Scientist: The target is an S1 motif domain-containing protein from Gammaproteobacteria: MSSEWDEILKDEFGDYASEEHEDRWLGVTKDLERGDPVEGVVLAHSTFGVWVDIGLGFPALIEIIHIVNMTPEKYRKDDYYPPGSKIEAMIRSCTTRGHQIRLEQIAND

The starting design is a 68-residue minibinder: LKILYKDEDKEIAKDLLDTLIFMLAYGEFSEEDLKEIIDRAKKNLSPDVANEVVKEMVKEYKKYEANQ

A model of the two together, with the target as the first chain:
Amino acid sequence: MSSEWDEILKDEFGDYASEEHEDRWLGVTKDLERGDPVEGVVLAHSTFGVWVDIGLGFPALIEIIHIVNMTPEKYRKDDYYPPGSKIEAMIRSCTTRGHQIRLEQIAND
Amino acid sequence: LKILYKDEDKEIAKDLLDTLIFMLAYGEFSEEDLKEIIDRAKKNLSPDVANEVVKEMVKEYKKYEANQ
Repeated sequence: MSSEWDEILKDEFGDYASEEHEDRWLGVTKDLERGDPVEGVVLAHSTFGVWVDIGLGFPALIEIIHIVNMTPEKYRKDDYYPPGSKIEAMIRSCTTRGHQIRLEQIAND
Repeated sequence: LKILYKDEDKEIAKDLLDTLIFMLAYGEFSEEDLKEIIDRAKKNLSPDVANEVVKEMVKEYKKYEANQ
């Protein structure tokens, strides 16, 4: 049915993709620019990336290909950035249809 | 905001296809893994772009499956 991460996102952010949140989504994202640094807390892993809470009230995703030094093997072992850990990233873009923020991890030190 | 609307579908689609190919290179990739990536495409891309991307994802998966 649905994945564990989808349930975690709904628990954390509610029905965030609903059209009733469109004004709030636009308000949050209007000032975001590609490259803006953010910090977040890892919420869950999916097949395609790591879900992060960056404190904006909408879920954020770092796709696998945008995680620093990631390999498919490391990702499958699920032994990196566990839920609750902190991660530094920058704004990449948004999914307007999904009300999700897309991130790229920052390679700091 | 304006930059976020331009080429959004192209960027999302490219990242998803690149992610799929990245994961297929390791092996041990299942139909359930594919369905999860397909679901992301369907939820975040316009219908026409999602249809095209899903066709390409299935094609890549079938190539992978044939080489197992």

Where does it sit?

Colleague: Its first two helices lie across a patch formed by the target's F48, I64, I65 and Y75, with the target's R34, R92 and R102 to one side. Every structure here is computed, as is every gain, loss or tie; nothing is measured. Each step is compared with the parent, the best design up to that point.

Scientist: What does E11K do in the binder's first helix?

Colleague: Predicted binding is much weaker. The glutamate forms salt bridges with the target's R34 and R102. Lysine loses them and puts a positive charge beside R34, so attraction probably turns into repulsion. The parent stays.

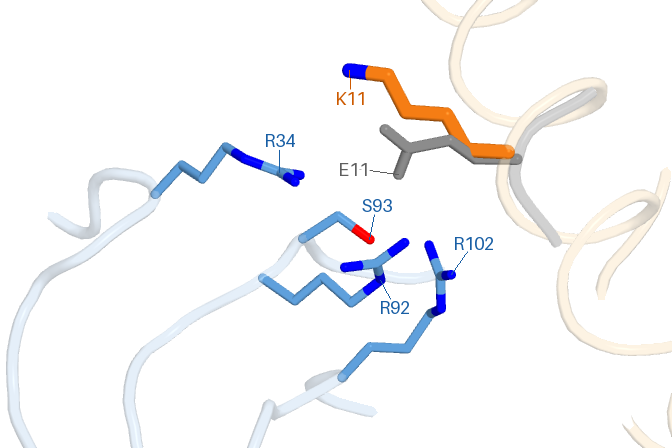
E11K near the target's R34 and R102, with the old side chain gray, the new one orange and target residues blue. Each close-up shows one of several predicted models, with close polar atoms joined by dashes; the text counts only contacts that most of the models share.

Scientist: And D15Y, a turn along that helix?

Colleague: It scores far below the parent and is dropped. The aspartate pairs with the target's R92 and R102 and rests against I65 and H66. The tyrosine version cannot be placed reliably, so its contacts are unknown. Lost charge and added bulk are both plausible causes.

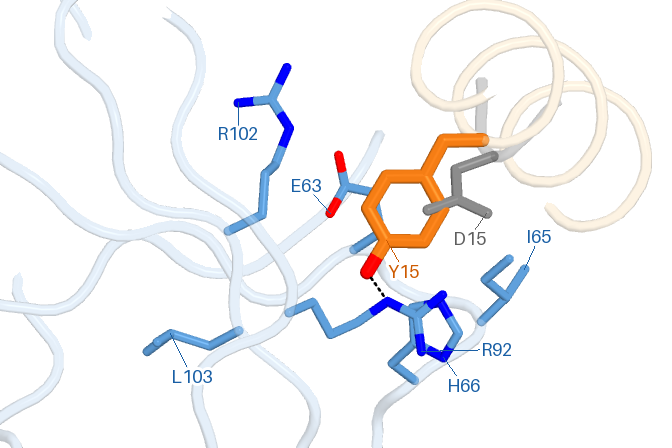
D15Y with the target's E63, I65, H66, R92 and R102.

Scientist: What about D33S/E36K/P47R?

Colleague: That combination is predicted to bind worse, so it is set aside. In the second helix, S33 gives up the aspartate's salt bridge to the target's R76, and K36 loses the glutamate's hydrogen bonds to the target's W5 and T47. Binder position 47 hardly reaches the target either way. The lost polar contacts may explain the result, but no single mutation can be blamed.

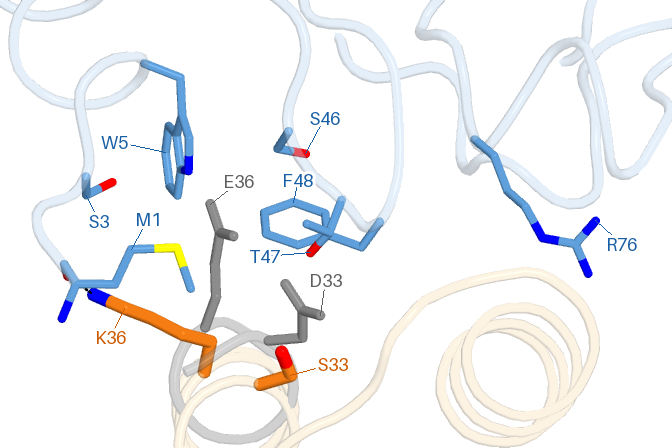
E36K and D33S with the target's W5, T47, F48 and R76.

Scientist: How does R40Y fare in that second helix?

Colleague: Predicted binding is stronger, and this becomes the parent. The arginine lies against the target's F48 and L61, close to the like charge of R102. Tyrosine packs with the target's F48 and W51, keeps a hydrogen bond to Q100 and adds one to R102. An uncharged ring probably suits this aromatic corner while relieving repulsion. The gain comes even though the binder's E11 and D15 lose their salt bridges to R102.

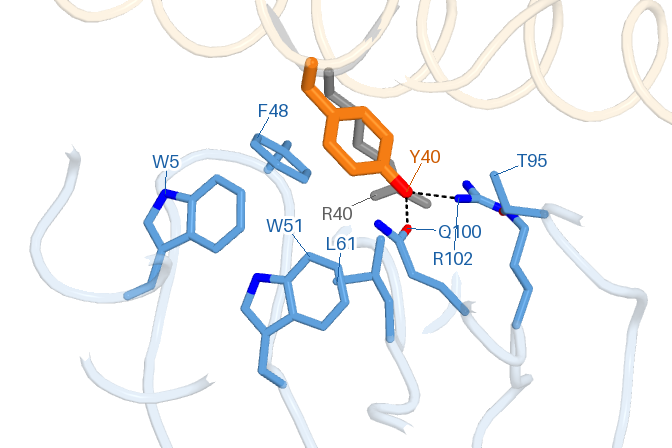
R40Y among the target's F48, W51, Q100 and R102.

Scientist: Does S46A, in a binder loop, matter?

Colleague: It scores about level with the parent, which stays. Serine and alanine both just graze the target's R97, so the hydroxyl seems to contribute little.

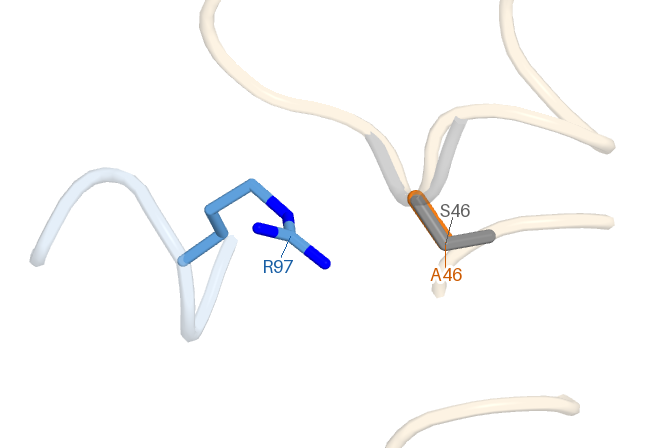
S46A beside the target's R97.

Scientist: What happens with D33Y?

Colleague: Predicted binding is essentially unchanged, and it isn't kept. In this parent, the aspartate only brushes the target's T47. Tyrosine makes fuller contact there, evidently without benefit.

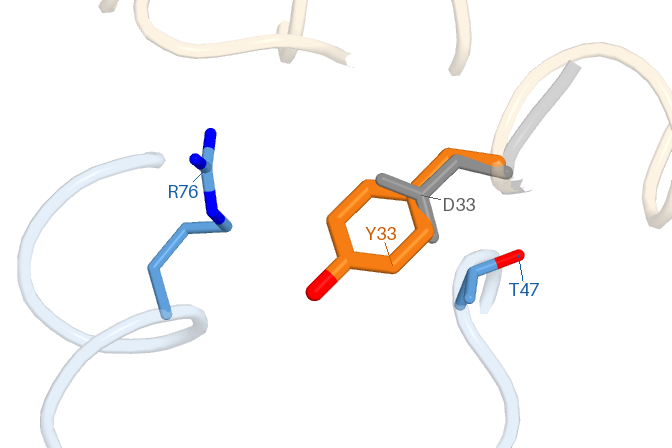
D33Y with the target's T47 and R76.

Scientist: And Y5W/L16Y/F22E?

Colleague: Together they are predicted to be harmful, so the parent stands. Binder position 5 has no lasting contact, and position 16 lies against the target's E63 with either residue. In the first helix, F22 covers the target's I64, M70 and Y75, whereas glutamate reaches only I65. Putting a charge on that hydrophobic surface is a likely cost, though it isn't tested alone.

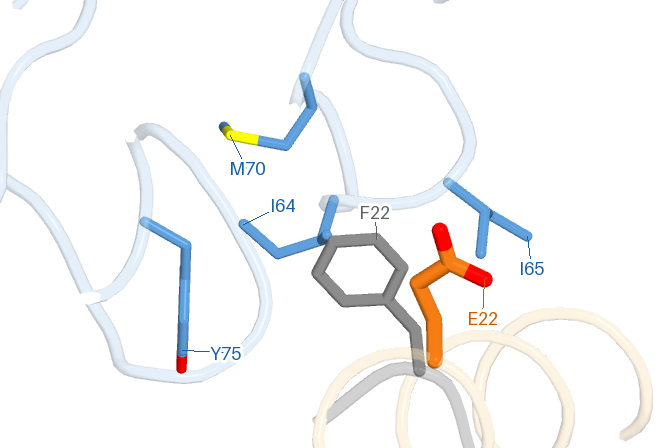
F22E with the target's I64, I65, M70 and Y75.

Scientist: What comes of T19V/M23L/D33M?

Colleague: This set is predicted to bind better and is carried forward. V19 trades threonine's hydrogen bond to the target's E63 for packing on I64 and I65, while still touching F48. L23 keeps the target's T47 and Y75 and exchanges F48 for I64. M33 settles against T47 and Y75. The binder's D15 also regains its salt bridge to R102. Better hydrophobic coverage is a reasonable reading, but the credit belongs to the group.

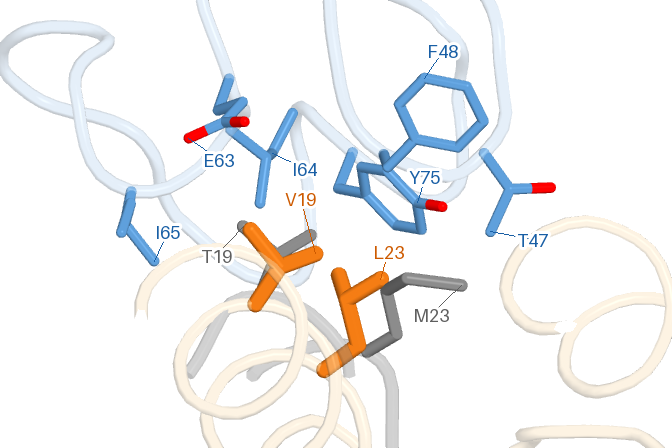
T19V and M23L with the target's T47, F48, E63, I64, I65 and Y75.

Scientist: How about Y5Q, near the binder's N terminus?

Colleague: It is predicted to be harmless but no help, so it is left out. Tyrosine has no stable contact, and glutamine merely skims the target's T96.

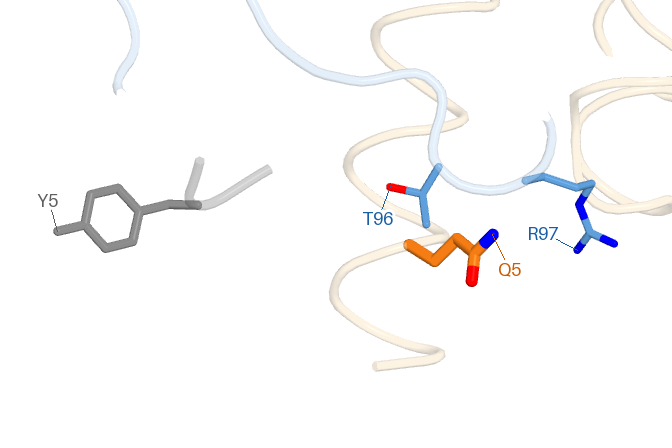
Y5Q near the target's T96 and R97, with the old binder overlaid on the new pose.

Scientist: And L1Q/L16H/P47A?

Colleague: They score roughly even with the parent and aren't adopted. The binder's terminal leucine rests on the target's L32, E33 and S93, while glutamine makes a backbone hydrogen bond to E33. H16 gains contact with the target's F48 and a hydrogen bond to E63. The binder's A47 stays clear of the target. These changes may cancel, or each may matter little.

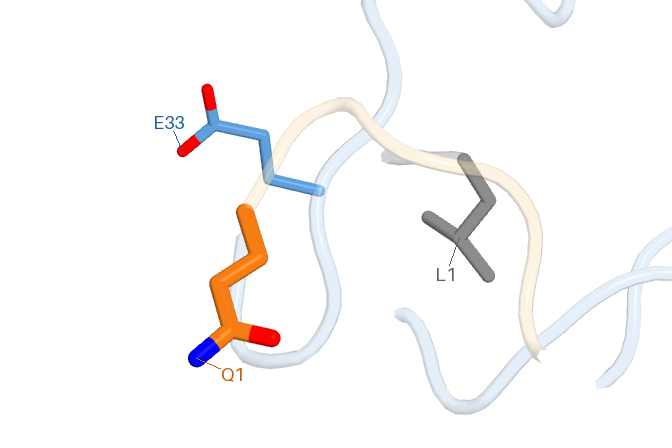
L1Q by the target's E33, with the old binder overlaid on the new pose.

Scientist: What does E8D/E36Q/Y40R do?

Colleague: Predicted binding is weaker, and the parent is retained. E8 hydrogen-bonds to the target's T96, including its backbone, but the shorter aspartate makes no lasting contact. Q36 keeps a hydrogen bond to the target's T47 but loses W5 and F48. R40 still touches the target's F48 and W51 but also loses W5. That reversal fits the earlier preference for tyrosine, though any of these mutations could contribute.

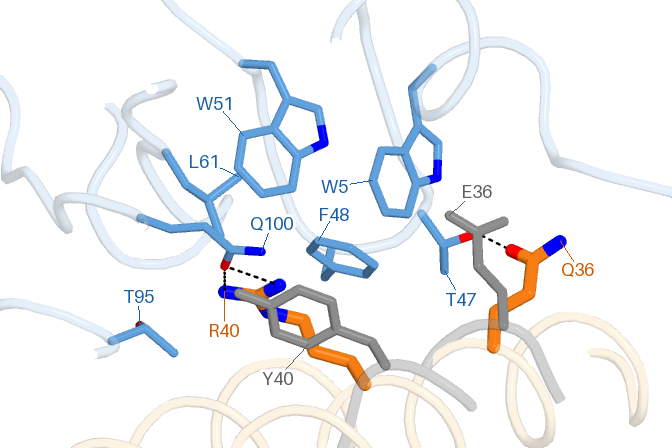
Y40R and E36Q with the target's W5, T47, F48, W51 and Q100.

Scientist: What about V19L/Y26V/I37F?

Colleague: This design is predicted to bind far worse and is discarded. L19 touches the same target residues as valine. At the end of the first helix, V26 loses the tyrosine's contacts with the target's M70 and T71. In the second helix, F37 keeps the target's F48 but loses T47. The binder's L23 also slips off T47 and I64, and its E28 loses a salt bridge to R76. Larger side chains at 19 and 37 may disturb the fit, but the cause isn't isolated.

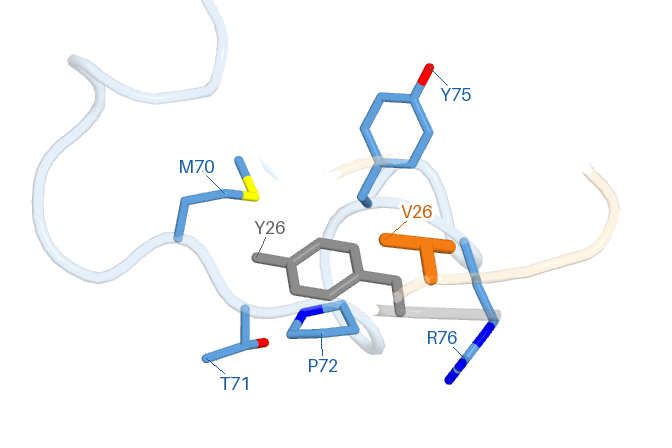
Y26V with the target's M70, T71, P72, Y75 and R76.

Scientist: How does the binder's S46A behave on the current parent?

Colleague: Again predicted binding hardly moves, and serine stays. Either residue makes only glancing contact with the target's R97.

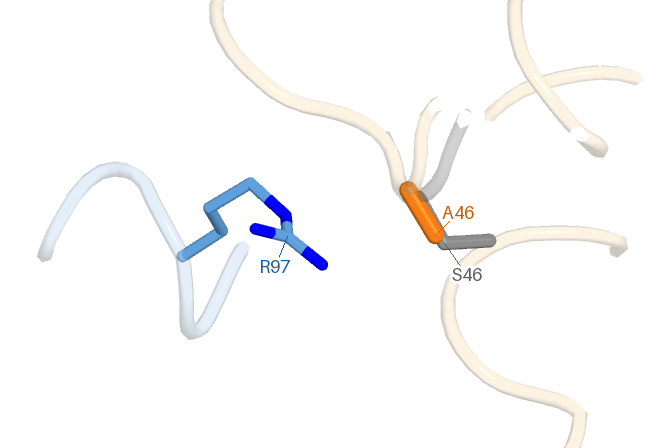
S46A next to the target's R97.

Scientist: And D18A, in the first helix?

Colleague: It ties with the parent and isn't taken up. Both side chains sit at the fringe of the target's I65. Unlike the binder's D15, this aspartate has no salt bridge to lose.

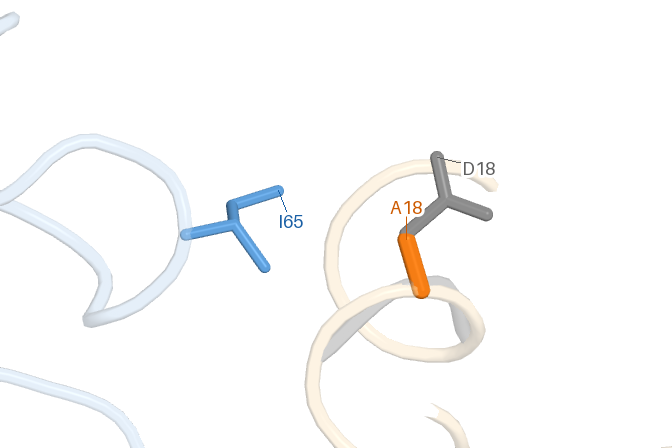
D18A beside the target's I65.

Scientist: What happens with Y5E/V19D/Y26G?

Colleague: Predicted binding is about the same, so the parent remains. E5 gains a salt bridge to the target's R97. D19 keeps valine's packing partners and hydrogen-bonds to the backbone of the target's I65, though it sits near the like charge of E63. G26 loses all the ring's packing but keeps the backbone hydrogen bond to the target's R76. Gains may offset losses, but the contacts don't fully explain the tie. It cautions against treating V19 or Y26 as essential.

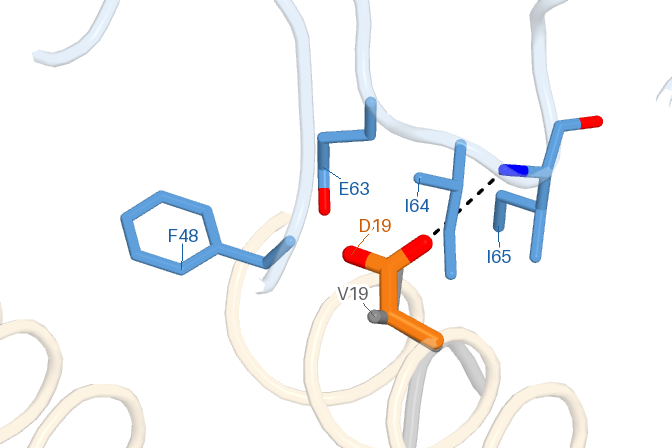
V19D with the target's F48, E63, I64 and I65.

Scientist: What about E65L, in the binder's third helix?

Colleague: It scores neither above nor below the parent to any real degree, and isn't kept. Neither residue has a stable contact with the target.

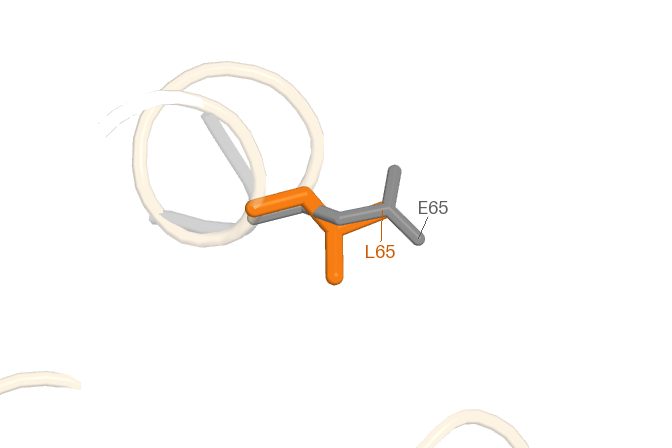
E65L, with no target residue near enough to be drawn.

Scientist: Which design comes out best overall?

Colleague: The one carrying R40Y and T19V/M23L/D33M. It has a confidently modelled interface and is predicted to bind far better than the start: LKILYKDEDKEIAKDLLDVLIFLLAYGEFSEEMLKEIIDYAKKNLSPDVANEVVKEMVKEYKKYEANQ

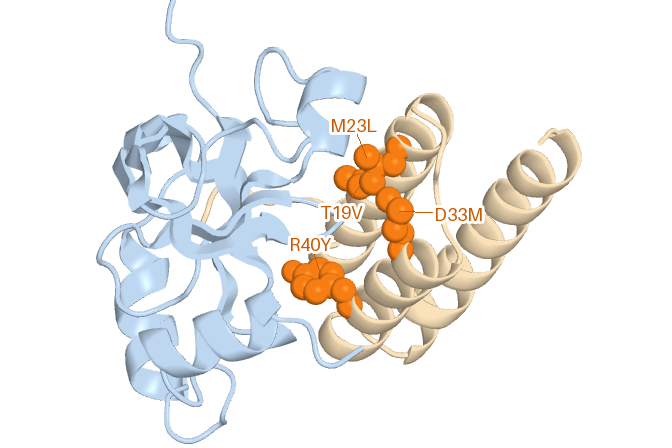
The final complex, with the target pale blue, the binder pale orange and side chains that differ from the start as orange spheres.

Scientist: So what does this target want from a binder?

Colleague: The predictions favor acidic residues at binder positions 11 and 15, facing the target's R34, R92 and R102, and tyrosine at 40, against its F48 and W51. They favor hydrophobic side chains at binder positions 19, 22, 23, 33 and 37, covering the target's T47, F48, I64, I65 and Y75, though that evidence comes from grouped mutations, and 19 accepts aspartate in one combination. With the same caveat, they favor keeping the binder's E8 and E36, which hydrogen-bond to the target's T96 and to its W5 and T47, respectively.

They disfavor lysine at binder position 11, arginine at 40 and tyrosine at 15, and less certainly a charge at 22 or extra bulk at 19 and 37. The single changes at binder positions 5, 18, 46 and 65 make little predicted difference.